# Shaping a minibinder against a cytochrome c domain-containing protein

The target, a cytochrome c domain-containing protein from Muribaculaceae: MASCDDGPVYGSAELKPENGLVLKLTGELSGTGRWNAGGYSLVVAGFDDSDYAVITKSVPQSADGAAVTVVMSGIGESVTSLELCVINRLRRRVVTFASVSTISDDDTVRLPVGRMDVSVYSALQAGVFDASCVQCHGGSNHAAAGLYLTGGRSRESLVDIPSTVVGDAVRVLPGNADESILYGVVSTDMTCGWSFDHSALLDVTSVEFIKNWINNGAE

The starting binder, an 88-residue helical design: SSAEARREARRIIEELVKILKKVSSESDESIMEKVYEALSKYNEYESYVALEVANKMSKATRNPTERRILLLIQKVLKKLILAISAAQ

Modelled complex:
């Protein structure tokens, strides 16, 4: 029974068992091993009203499809959401794979996720492209600029592909976000004939995630 | 503490809004330059906290001039965050 949380009580003559909730994550996870290289952490975490985790426990790296169990105890009353997620160095939530509320009749809240792909690309697809991009880029009968950001098509539409709007530019140049037009479009107010300002479309955590994905090889 | 950080960010943003309302006829770019000058010393955490506070304030205000200024503050804070990430 391991806890990463110091708790608010120190130095008392008697230490009591934690009175808070316990989260038990179970599943067969794939893609657990590449998060740290990008500066992120794959965790189970508790959140209050803010986007910063108040308690975390790392999800161990494991072979794809291996059964994983993570138990996080000492979850205080301020926590209203329990999530399998990715956090940055500030413990700020980046992408959530699964969540459960803390409202429970049991001291243990269970989060069984089954077979789940928690890879970097899966998070990018679901958390960024599907959430914010596909409505104009392949999610209907329309793919603006010939760019498909739908599942199964997004990587091959991006990586090492010339831009149709900005001559000599590459959509995603692995290892170099600054030379990749995808990052340029979502991070700046580019005026190269766009129909609207993409830089207002994404929150900064999603833009930062795109940047780090590209710089870490765009895999 | 995070509560202290949020209170300090709110105080600073409220003061910025008051000042920038006096020049609200200026372009978005000119206003953003003034915001950058005021906030350029922020680190990554300060910038994220201020972004959260500015976003909440922009949703709560009924004043269109205040909302415009708060949106411009958010744009500058996003740029600061991305610039800090590039340096790391």
């Amino acid at each position: 029974m391991a806890s990463c949380d110091d708790g608010p009580v120190y130095g008392s003559a008697e230490l009591k068992p934690e009175n808070g909730l316990v989260l038990k994550l179970t599943g067969e996870l794939s893609g657990t091993g590449r998060w740290n290289a990008g500066g992120y952490s794959l965790v189970v975490a508790g959140f209050d009203d803010s986007d910063y985790a108040v308690i975390t426990k790392s999800v161990p790296q494991s072979a794809d499809g291996a059964a994983v169990t993570v138990v996080m105890s000492g979850i205080g009353e301020s926590v209203t959401s329990l999530e399998l997620c990715v956090i940055n160095r500030l413990r700020r939530r980046v992408v959530t794979f699964a969540s459960v509320s803390t409202i429970s009749d049991d001291d243990t809240v269970r989060l069984p996720v089954g077979r789940m792909d928690v890879s970097v690309y899966s998070a990018l697809q679901a958390g960024v492209f599907d959430a914010s991009c596909v409505q104009c880029h392949g999610g209907s009968n329309h793919a603006a600029a010939g760019l498909y950001l739908t599942g199964g098509r997004s990587r091959e539409s991006l990586v090492d592909i010339p831009s149709t709007v900005v001559g000599d530019a590459v959509r995603v140049l692995p290892g170099n976000a600054d030379e990749s037009i995808l990052y340029g479009v979502v991070s700046t107010d580019m005026t190269c004939g766009w129909s609207f300002d993409h830089s207002a479309l994404l929150d900064v955590t999603s833009v930062e995630f795109i940047k780090n994905w590209i710089n870490n090889g765009a895999e | 503490s995070s509560a202290e950080a949020r209170r300090e960010a709110r105080r600073i943003i409220e003061e910025l809004v008051k000042i920038l309302k006096k020049v609200s006829s200026e372009s978005d770019e000119s206003i953003m330059e003034k915001v950058y000058e005021a906030l350029s010393k922020y680190n990554e955490y300060e910038s994220y906290v201020a972004l959260e506070v500015a976003n909440k304030m922009s949703k709560a205000t009924r004043n269109p001039t205040e909302r415009r200024i708060l949106l411009l503050i958010q744009k500058v804070l996003k740029k600061l965050i991305l610039a800090i990430s590039a340096a790391q």

The site centres on a nonpolar patch formed by target L90, V204 and V207, bordered by charged target residues including R89, R92, D189, D197 and E208. The binder presents mainly its third and fourth helices to this surface. Below, residues belong to the binder unless marked as the target's.

All structures and binding outcomes here are computer predictions, not measurements. Each trial makes its swaps on the running best and is compared with it.

## Helix 3 and the central patch

Problem 1. After the swaps Y48I, E52Y and I81W, does binding go down?

Solution. Yes, predicted binding drops sharply, and the starting design remains the running best. Y48 lies against target L90, R92, V204 and T205 and hydrogen-bonds to target E208, while I81 touches target V204 and E52 has no steady partner. The variant cannot be placed reliably. Losing the ring and hydroxyl at 48, or crowding 81 with tryptophan, could explain this.

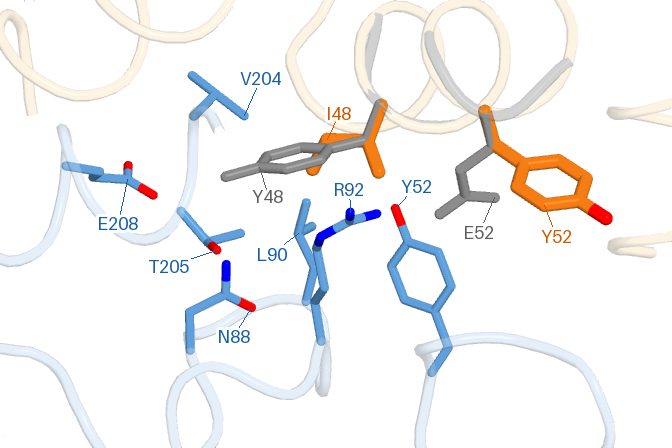
Y48I and E52Y near target L90, V204 and E208, with old side chains gray, new ones orange and target residues blue. Dashes in these pictures mark polar contacts in a single prediction; the description keeps to bonds found in a majority of the models.

## The chain ends and helix 2

Problem 2. What do V35A, T65V and Q88R do to binding?

Solution. They strengthen predicted binding and are kept. Positions 35 and 65 make no lasting target contact, and terminal residue 88 trades a hydrogen bond to target R89 for a glancing touch. These contacts do not explain the gain.

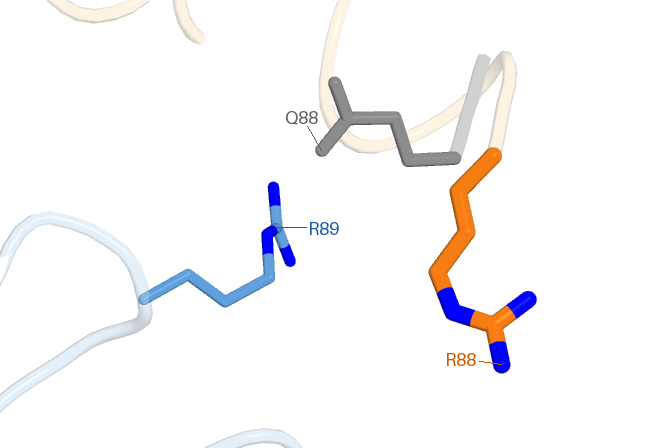
Q88R beside target R89.

Problem 3. How would you characterise the effect of S2L, I12V and M32K?

Solution. Favourable: modelled binding improves, and all three carry forward. L2 now rests on target Y52 and K32 forms a salt bridge with target D189, while V12 stays off the interface. K75 regains a bridge to target D197, though E29 nears the like-charged target D189 and E52 loses recently formed contacts with target Y52 and R92. The added nonpolar contact and charge pairs plausibly outweigh those costs.

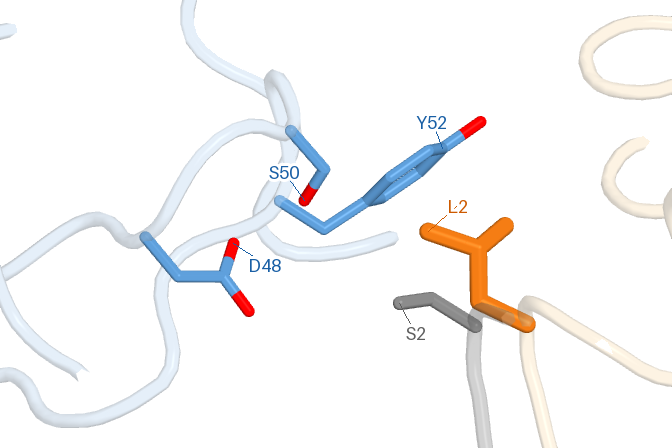
S2L beside target D48, S50 and Y52.

## Helices 3 and 4 around target V204 and E208

Problem 4. Do S40K, Y45F and K78L damage binding?

Solution. They don't; predicted binding is about level, and the running best stands. Position 40 has no steady target contact, F45 keeps target Y52 but loses target L90, and L78 meets target V204 as lysine did. Y48 and L82 each exchange one contact for another, so gains and losses may cancel.

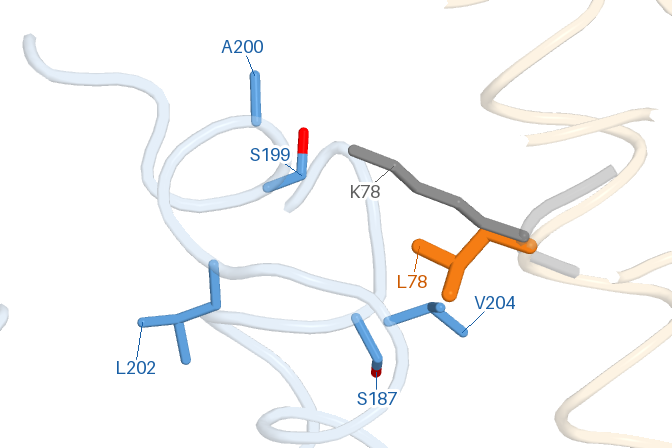
K78L near target S187, L202 and V204.

Problem 5. After L51P, K78R and I81L, does binding go down?

Solution. Yes, computed binding falls steeply, and the swaps are dropped. All three original side chains touch target V204, and the variant has no dependable binding arrangement. Proline is a likely culprit, since it interrupts a helix's backbone hydrogen bonds, but it is not tested alone.

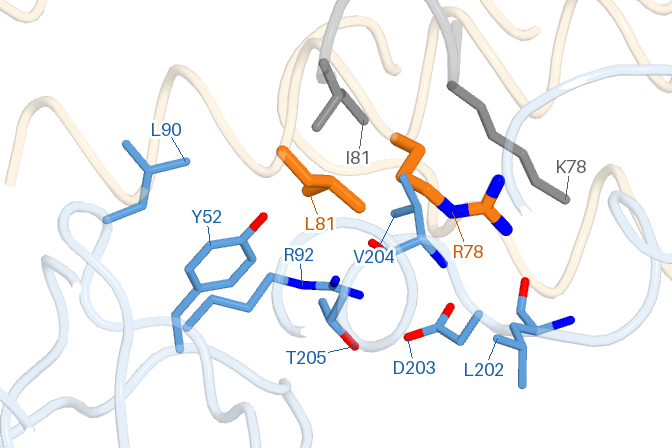
K78R and I81L near target L202, V204 and T205.

Problem 6. What do K32R, K75L and S85Q do to binding?

Solution. They greatly weaken predicted binding and are discarded. R32 preserves the bridge to target D189, and Q85 adds a hydrogen bond to its contact with target E208. L75, however, only grazes target S199, whereas lysine pairs with target D189 and D197. Removing a positive charge from that acidic edge seems the likeliest cost.

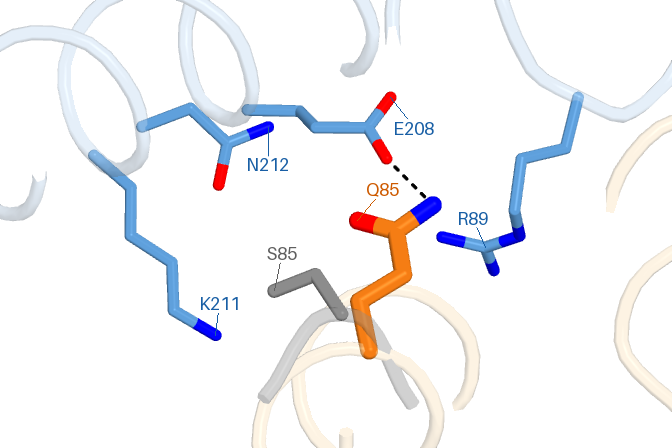
S85Q near target R89, E208 and K211.

Problem 7. How would you characterise the effect of K32E, E44I and Y48L?

Solution. Unfavourable: modelled binding suffers badly, so the running best holds. The variant finds no convincing placement. E32 would probably repel target D189, and L48 cannot supply tyrosine's hydrogen bond to target E208. Removing E44, which touches target L90, might ease repulsion from target E208, but any benefit is hidden.

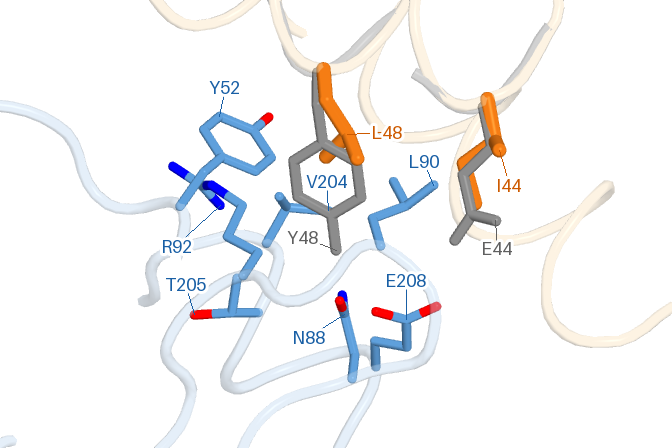
Y48L and E44I near target L90, V204 and E208.

Problem 8. Do R6S, Y45F and K78L damage binding?

Solution. They don't; predicted binding improves, giving a new running best. L78 reaches target S187 and V207 as well as target V204, a largely nonpolar setting that suits leucine. F45 only brushes target Y52 and L90, and position 6 loses a faint touch on target S50. Y48 and E52 gain hydrogen bonds to target N88 and Y52 respectively, while Y48 and L82 shed some packing. Trial 4 shares Y45F and K78L, so adding R6S or omitting S40K apparently matters.

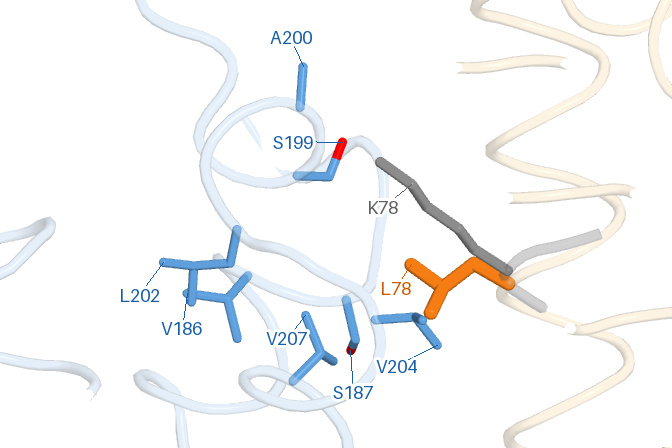
K78L near target S187, V204 and V207.

Problem 9. After F45I, L78A and L82V, does binding go down?

Solution. Yes, computed binding goes far down, and none is kept. F45 touches the target only lightly, but L78 covers target S187, V204 and V207, and L82 nestles against target Y183, V207 and E208. No reliable complex emerges, perhaps because alanine and valine are too short to fill those spaces.

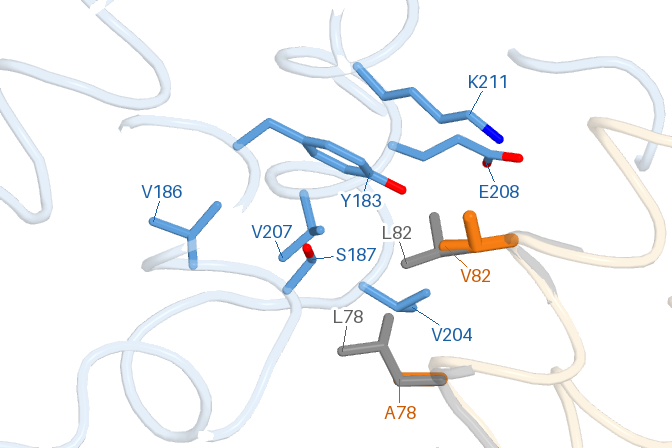
L82V and L78A near target Y183, V204 and V207.

Problem 10. What do L51F, E52Q and K75P do to binding?

Solution. They severely weaken predicted binding and are set aside. The variant's position is uncertain, but each swap has a possible cost. Proline removes K75's bridges to target D189 and D197 and may kink helix 4. Glutamine lacks the charge that pairs E52 with target R92, and phenylalanine may crowd target V204, where L51 sits.

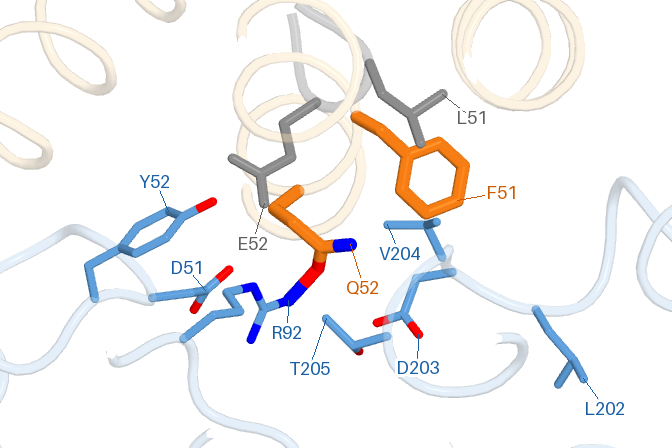
E52Q and L51F near target Y52, R92 and V204.

Problem 11. How would you characterise the effect of E52Q, L82M and A86R?

Solution. Unfavourable: modelled binding suffers heavily, leaving the running best unchanged. With no trustworthy complex, the reasons are tentative. Q52 again cannot form a salt bridge with target R92, and flexible methionine may fit target Y183 and V207 less snugly than leucine. Arginine also puts a positive charge where A86 skims the positive target K211.

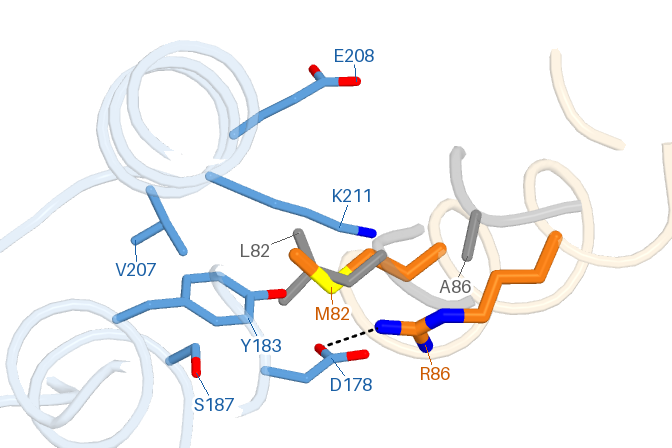
L82M and A86R near target Y183, V207 and K211.

Problem 12. Do K32R, Y48D and L82I damage binding?

Solution. They do; predicted binding suffers greatly, and they are dropped. No settled arrangement is found. Aspartate would forfeit Y48's packing against target L90 and V204 and bring negative charge toward target E208. Isoleucine, branched nearer the backbone, may fit poorly in L82's place. R32 is less suspect, since it keeps its bridge in trial 6.

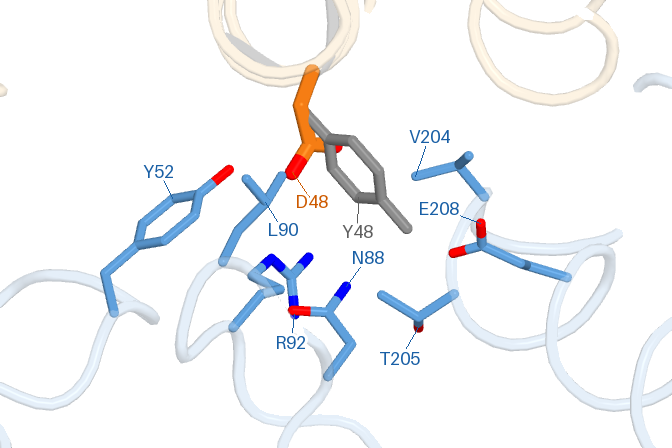
Y48D near target N88, L90, V204 and E208.

## The margins and polar rim

Problem 13. After A50L, L71R and A83E, does binding go down?

Solution. No, computed binding goes up instead, and this becomes the running best. None of these positions holds a steady target contact before or after, so contacts do not explain it. Better internal packing or a more polar binder surface might contribute.

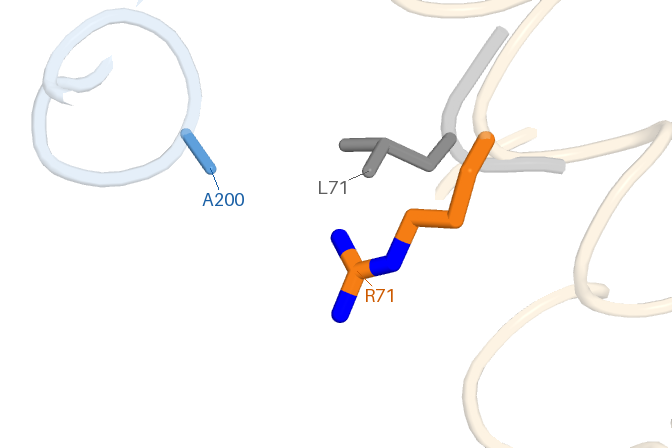
L71R near target A200.

Problem 14. What do E52N, K75D and S85T do to binding?

Solution. They sharply weaken predicted binding and are not kept. The variant has no clear placement. D75 would probably repel lysine's partners, target D189 and D197. Neutral N52 gives up the bridge to target R92, and threonine's methyl group might disturb the hydrogen bond from position 85 to target E208.

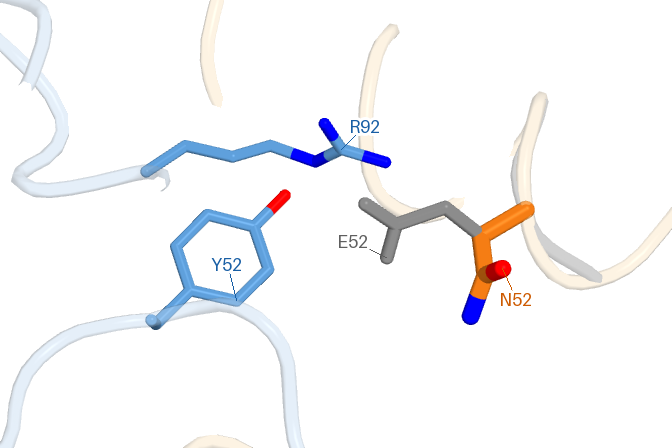
E52N beside target Y52 and R92.

Problem 15. How would you characterise the effect of E29S, L51M and E52R?

Solution. Unfavourable: modelled binding is far poorer, and the running best stays. The binder sits differently, with M51 against target Y52 instead of target V204, and R52 bridging to target D48 instead of target R92. Charge reversal at 52 may drive this shift, outweighing any relief from removing E29 beside target D189.

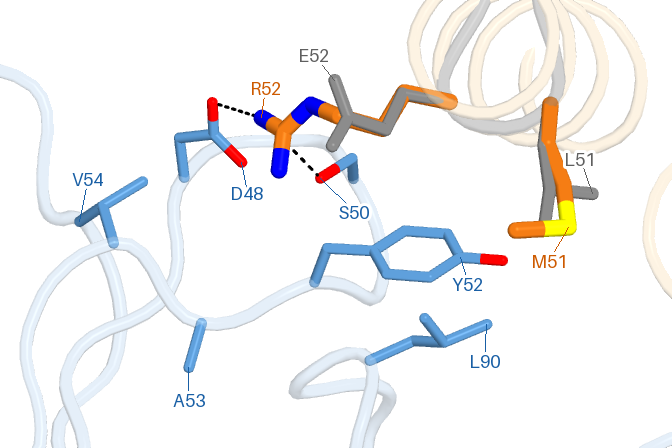
E52R and L51M near target D48, Y52 and L90.

## The whole interface

The overall best comes from trial 13 and is predicted to bind far better than the start. It combines the swaps of trials 2, 3, 8 and 13.

Its sequence: SLAEASREARRVIEELVKILKKVSSESDESIKEKAYEALSKYNEFESYVLLEVANKMSKATRNPVERRILRLIQKVLLKLILEISAAR

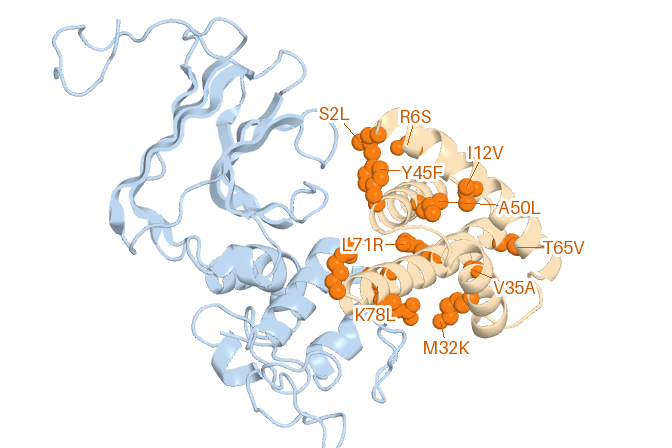
The final complex, with the target pale blue, the binder pale orange and side chains that differ from the start as orange spheres.

At the centre, the predictions favor a tyrosine at 48, covering target L90 and V204 while hydrogen-bonding to target N88 and E208. Nonpolar side chains complete the patch: L51 and I81 on target V204, L78 across target V204 and V207, and L82 against target Y183 and V207.

At the rim, they favor complementary chemistry: positive residues at 32 and 75 for the acidic edge around target D189 and D197, glutamate at 52 for target R92, and a small hydrogen-bond donor at 85 for target E208. L2 and F45 supply nonpolar contact with target Y52.

Because the swaps come in groups, each preference is an inference. Taken together, the predictions argue against prolines in the contact helices, losing the ring at 48, shrinking or reshaping the central leucines, and removing or reversing the charges at 52 and 75.